An arginine stands on one of this target's helices, offering a binder a positive charge, hydrogen bond donors and a long stem to lie against. The target is a DUF1440 domain-containing protein from Dikarya, possibly just one domain of it, and the binder was a 70-residue minibinder. All the structures and outcomes here were predicted by computer, and none was measured.

The target: MDPKALNQSLSAPTLRRTTDPIRPRPIMPWRRVIVYGLSAGFLGVAAMTVSEKVEQFFTGRPNSYVPAKTLARLLGVTPQSDQQLWGLNMAMHYGQGAAAAVIRAVASYSLGMRGPFTDFMFMGVRLLIDQTLENWTGVGALPWTWPVDEQVVDLLHKGVFAFATGYLVDWWIQ

The starting binder: MSEEDRRKARELARRLLEAAESGDDSITDDDFWEFLLYGPPFSWDPDYKEFKRLEKLLRKYRKRRKRRRR

Co-folded model of the target and the binder:
Amino acid sequence: MDPKALNQSLSAPTLRRTTDPIRPRPIMPWRRVIVYGLSAGFLGVAAMTVSEKVEQFFTGRPNSYVPAKTLARLLGVTPQSDQQLWGLNMAMHYGQGAAAAVIRAVASYSLGMRGPFTDFMFMGVRLLIDQTLENWTGVGALPWTWPVDEQVVDLLHKGVFAFATGYLVDWWIQ
Amino acid sequence: MSEEDRRKARELARRLLEAAESGDDSITDDDFWEFLLYGPPFSWDPDYKEFKRLEKLLRKYRKRRKRRRR
């Protein structure tokens, strides 16, 4: 073993960690953790939306307005145009993703949760957020009542979201 | 979707179609958008195709009404 290469390998970790995340000195204020979570969530939802459009191109499955209907009921509003309906749909679509992504970022910062297994776990968090809000408002249906192909497609897209968001969180929250 | 939501959406559709047939200009945009809001959200719902057909028809009447007012 080359002692110089070993020495450089050991030195590189110390430069990346002036404060240990387990006992953090505030090298990253909580406001920044939340901003990173929101940003990763936004980009993760964008990736999921691309995934949805590609899938719809092949399947012909119509756009879902479940998020728009859910948000309209939560806020007690009725859209007055197709643009407002679309805006509610996008706001809720990105809002649900942002909530999951902030939870992911906070878990990464506070508990040191990282990597693909954590991403898989937070796919479940995203599903829980979505299904709680959509079913509590009465808009949605319980996932085990869906046709199997709809279940598979939903998991595929949530996976795209979870792994894209998790990659960015792991990159930005070190 | 709850049975109550289905009933509300069907009642809204009925009111909107009756108003359109009678030439009643009191049809409000609120009623149309509320009809869309309470319609079945899922493409696998047995009522989905019927509600989409009704939506298309109501949009056609709304376009005709809008042109008359110009």

That arginine, R73, began in a salt bridge with binder D5. The binder's second helix lay along target K69, A72 and P79 to D82, its following loop reached toward W146, and its third helix paired R59 with target D82.

## Step 1: Termini to loop

Together, M1F, D30Y, F42Y and W44S made a far poorer predicted binder. Binder M1 had grazed the target's G138 loop, D30 had hydrogen-bonded to Q80, F42 had rested on V66, G140 and A141, and W44 on W146, P147 and E150. The variant could not be placed reliably. Losing tryptophan's broad ring may have hurt, but no change was isolated.

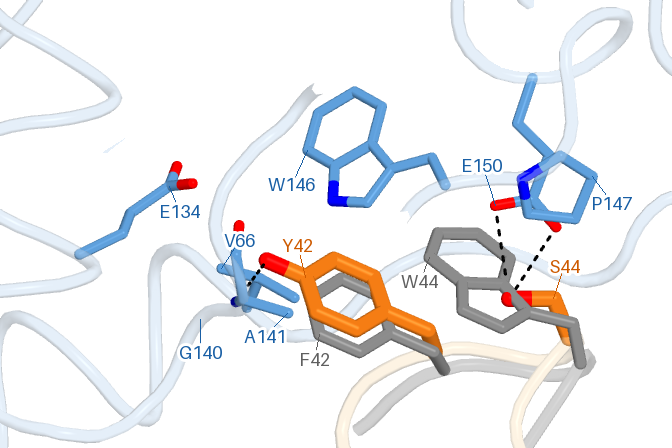
F42Y and W44S near target V66, A141 and W146, with old side chains gray, new ones orange and target residues blue. Only one of the repeated predictions is pictured each time, with dashes for its possible hydrogen bonds; the description keeps to bonds found in a majority of the models.

## Step 2: Threonine at 5

D5T gave a better predicted binder. In the first helix, threonine replaced the salt bridge to target R73 with a hydrogen bond and added another to the G138 backbone. Binder M1 and S2 also formed backbone hydrogen bonds with target G140 and G138. The small, neutral side chain seemed to let the binder's tip settle against this loop. This became the running best.

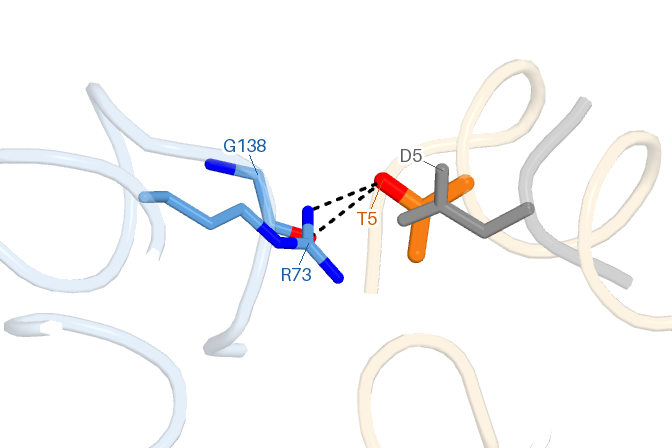
D5T beside target R73 and G138.

## Step 3: Serine and the loop

With T5S, G23D, S43R and W44F, predicted binding was about the same. Binder S5 kept the bond to target R73 but not G138, and L37 slipped off P79. R43 still lay on P62, F44 covered the same patch as tryptophan, and position 23 stayed clear of the target. A smaller ring at 44 looked tolerable, but nothing was carried forward.

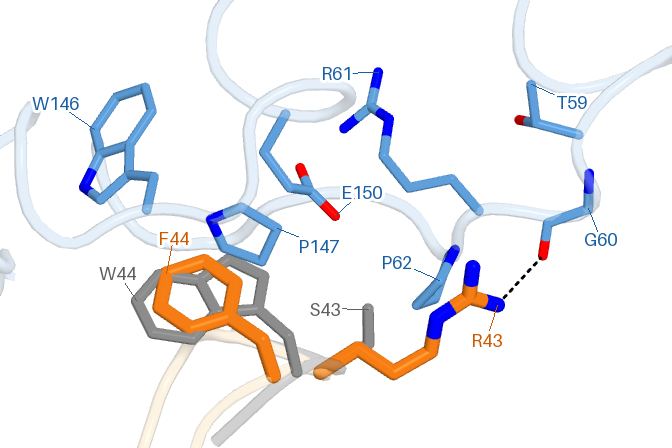
W44F and S43R near target P62, W146, P147 and E150.

## Step 4: Around the fold

A better predicted binder came from A20V, I27L, F42Y and R65L. Only binder position 42 held steady contact with the target: tyrosine kept the packing on V66, G140 and A141 and added a hydrogen bond to the A141 backbone. Its hydroxyl is a plausible explanation, though the other changes may have helped through the fold. All four entered the running best.

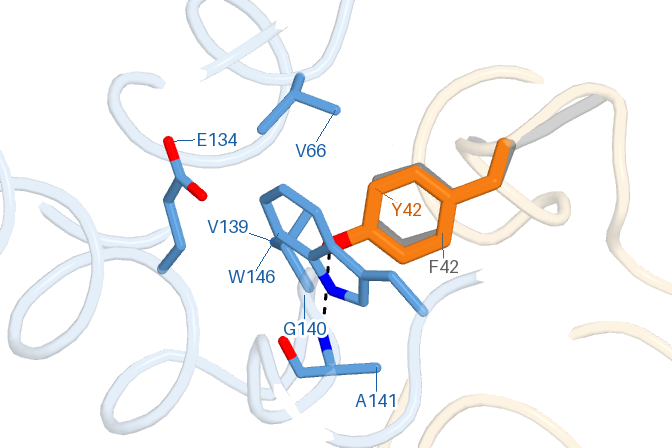
F42Y among target V66, G140 and A141.

## Step 5: Tyrosine at 30

D30Y left the design neither a better nor a poorer predicted binder. This second-helix position gave up its hydrogen bond to target Q80 and leaned on T78 instead. Either the exchange was even or neither contact mattered much, and D30 stayed.

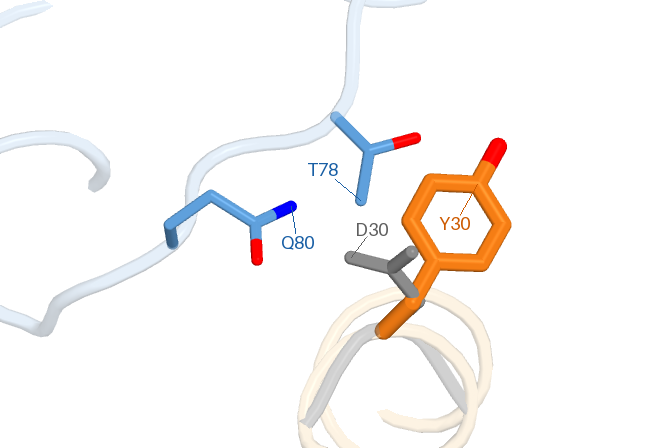
D30Y near target T78 and Q80.

## Step 6: Leucine at 5

T5L produced a poorer predicted binder. Leucine touched target R73 and G138, but its side chain could make neither of threonine's hydrogen bonds, and binder Y38 lost its packing on R73. Greasy contact was apparently a weak substitute in this polar spot, so T5 remained.

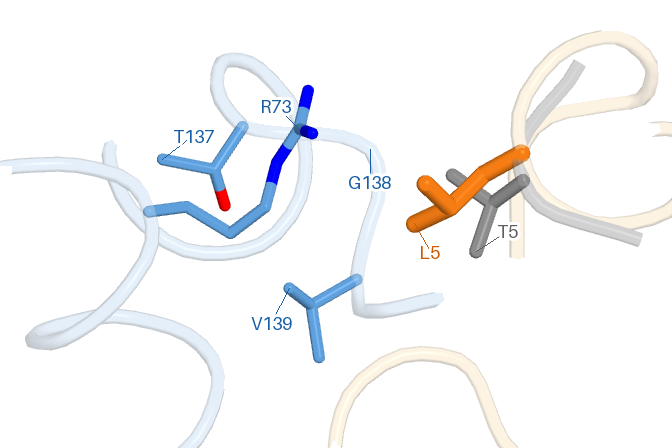
L5 from the T5L change, beside target R73 and G138.

## Step 7: Valine at 36

L36V was an equally good predicted binder, or nearly so. Binder L36, in the second helix, had bonded to target K69 through its backbone, whereas valine only brushed K69 and L85. That bond appeared dispensable, though the change was not adopted.

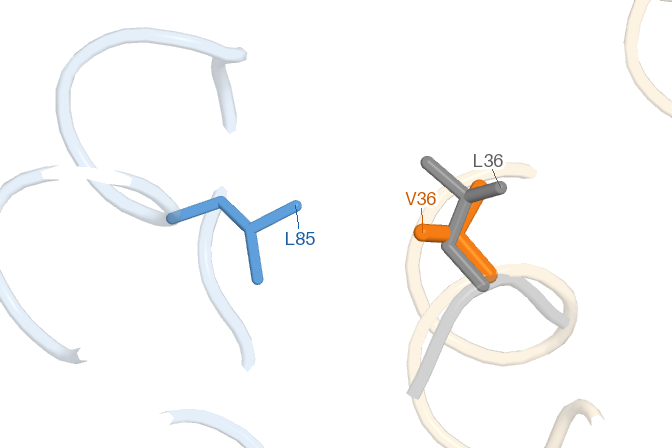
L36V near target L85.

## Step 8: The first two helices

The combination T5W, D30L, W33N and L37V was a far poorer predicted binder. Binder W5 lay on target G138 and V139 without threonine's hydrogen bonds, and S2 lost its bond to G138. L30 traded Q80 for T78. N33 bonded to the P79 and Q80 backbone but no longer covered S81 and D82, while V37 kept only P79, losing K69, A72 and T78. Thinner packing probably contributed, but the blame could not be divided.

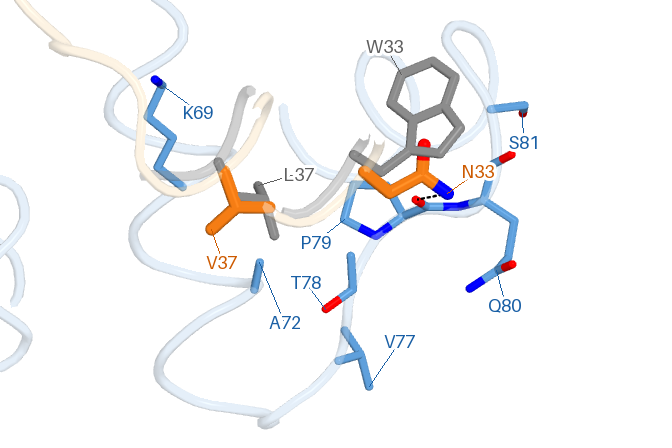
W33N and L37V near target K69, A72 and V77 to S81.

## Step 9: Glutamine at 59

R59Q made the design a poorer predicted binder. Binder R59 had formed a salt bridge with target D82, and the shorter, uncharged glutamine found no lasting contact. The bond from binder L36 to K69 also went, but step 7 had lost it harmlessly, making the charge pair the likelier cause.

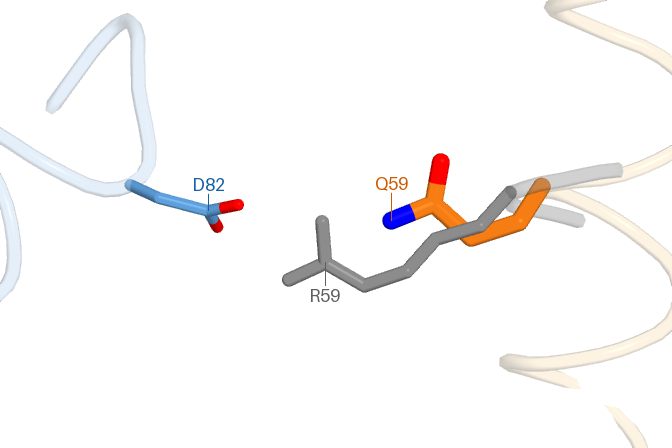
R59Q opposite target D82.

## Step 10: Aspartate at 5

T5D, L36V, F51V and L57E yielded a poorer predicted binder. Binder D5 regained the salt bridge to target R73, but the bonds from positions 5 and 2 to G138 disappeared. V36 only grazed the target, and positions 51 and 57 stayed out of contact. New contacts from binder W33, P40 and Y42 to L85, K69 and W146, respectively, did not compensate. This agreed with step 2, although the third-helix changes may also have unsettled the fold.

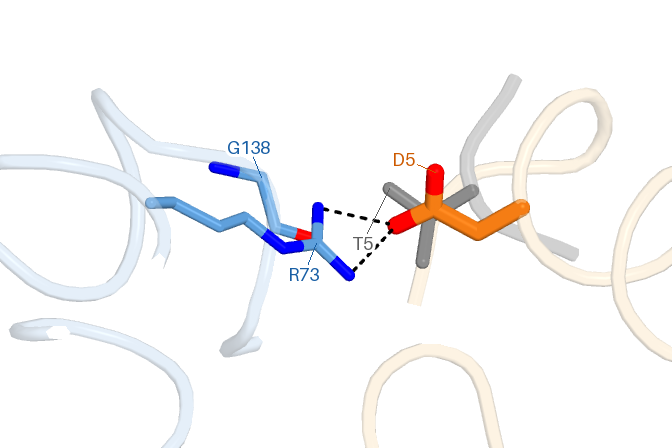
T5D beside target R73 and G138.

## Step 11: Tyrosines at 37 and 43

A far poorer predicted binder followed from T5D, D30S, L37Y and S43Y. Aspartate again paired with target R73 while the G138 bonds vanished, and S30 scarcely reached Q80. Binder Y37 lay on A72 and R73, bonding to the R73 backbone, but abandoned K69, T78 and P79. Y43 added contact with target R61 and a hydrogen bond to E150. Tyrosine may have been too bulky for leucine's seat, though it was never tested alone.

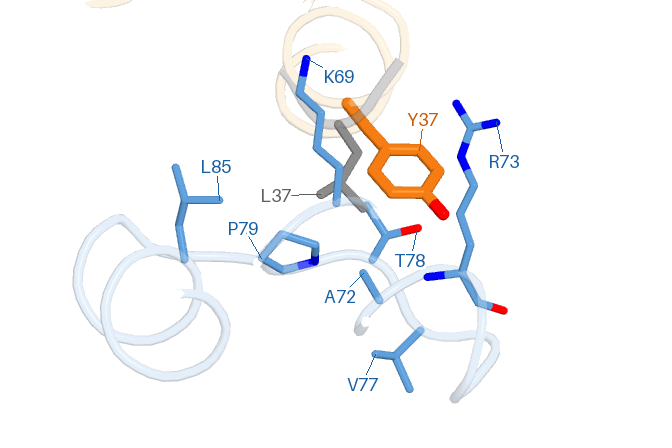
L37Y among target K69, A72, R73, T78 and P79.

## Step 12: Phenylalanine at 38

After Y38F, the design was much the same as a predicted binder. Both rings, on the binder's second helix, rested against target R73, suggesting that the hydroxyl added little. Y38 was retained.

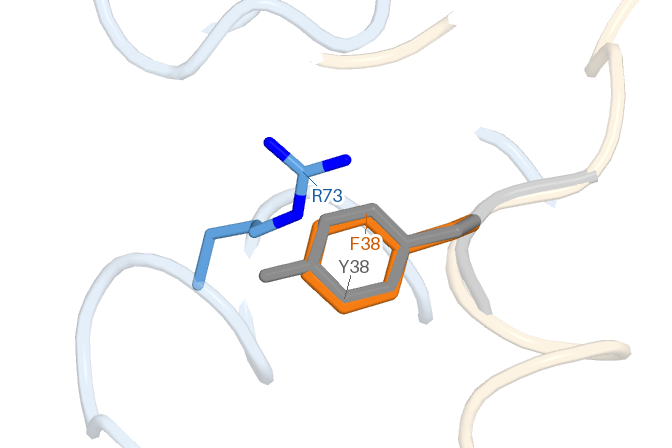
Y38F against target R73.

## Step 13: Tip, helices and proline

M1A, L36I, P40M and R59Q added up to a far poorer predicted binder. Previously, binder M1 had skimmed target G138 to A141, L36 and P40 had met K69, and R59 had paired with D82. No dependable binding geometry emerged. R59Q had already been costly alone, and removing proline may have loosened the loop.

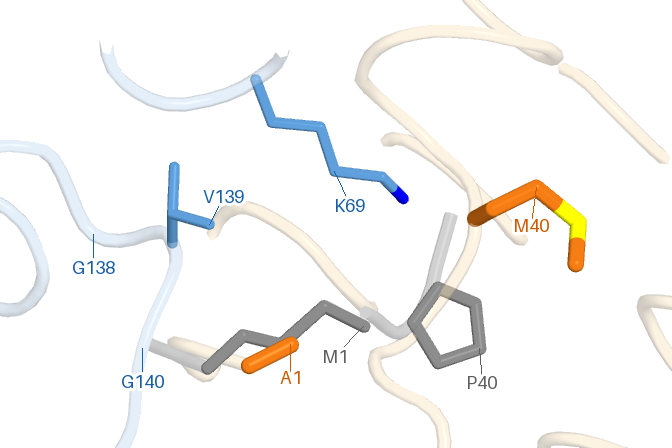
M1A and P40M laid onto the earlier design's pose, near target K69 and G138 to G140.

## Step 14: Alanine at 59, with company

With E34R, Y38L, S43N and R59A, the result was a poorer predicted binder. Binder R34 touched target T78 as lightly as glutamate had, and N43 stayed on P62. L38, however, hardly met R73, A59 could not pair with D82, and L36 lost its bond to K69. The missing salt bridge echoed step 9, and the missing ring may have added to it.

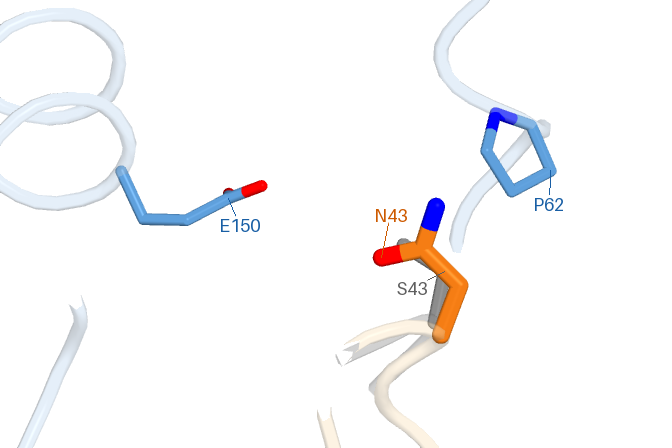
S43N near target P62 and E150.

## Step 15: Serine at 33

W33S alone made a far poorer predicted binder. Binder W33 had stretched across target P79 to D82 and hydrogen-bonded to the Q80 backbone. Serine managed only contact with T78 and a bond to the P79 backbone. Binder L36 lost K69 and L37 lost A72, despite a new bond from binder R62 to the Q80 backbone. The large ring seemed to seat the whole second helix.

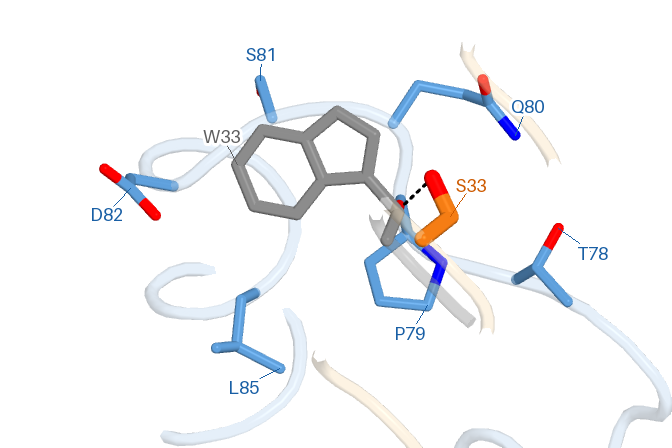
W33S against target T78 to D82.

## What the target asks for

The best design overall came from step 4. It carried D5T, A20V, I27L, F42Y and R65L, and was a far better predicted binder than the start, with a confidently modelled interface.

Its sequence: MSEETRRKARELARRLLEAVESGDDSLTDDDFWEFLLYGPPYSWDPDYKEFKRLEKLLRKYRKRLKRRRR

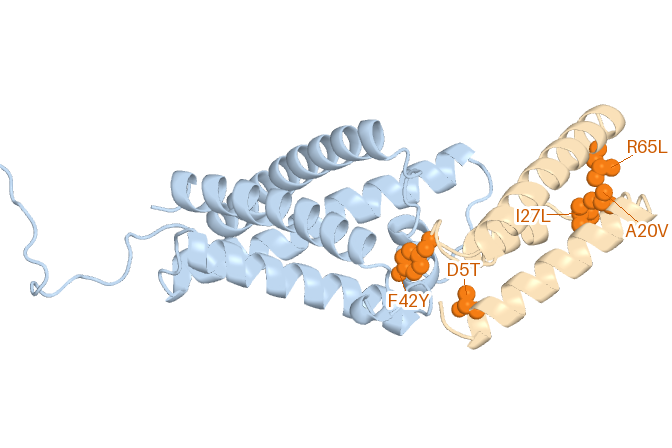
The final complex, with the target pale blue, the binder pale orange and side chains differing from the start as orange spheres.

The predictions favored tryptophan at binder position 33, spread over target P79 to D82, and arginine at 59, opposite D82. At 5 they favored a small hydroxyl side chain beside target R73 and G138, with threonine the best supported.

Evidence from combined changes also pointed to leucine at binder 37, over target K69, A72, T78 and P79, and tyrosine at 42, reaching the A141 backbone. Aromatic rings suited 38, against target R73, and 44, against W146. Binder positions 30 and 36 tolerated the substitutions tried alone.

The predictions argued against shrinking binder W33, removing the charge at 59, or putting aspartate or a bulky hydrophobic side chain at 5.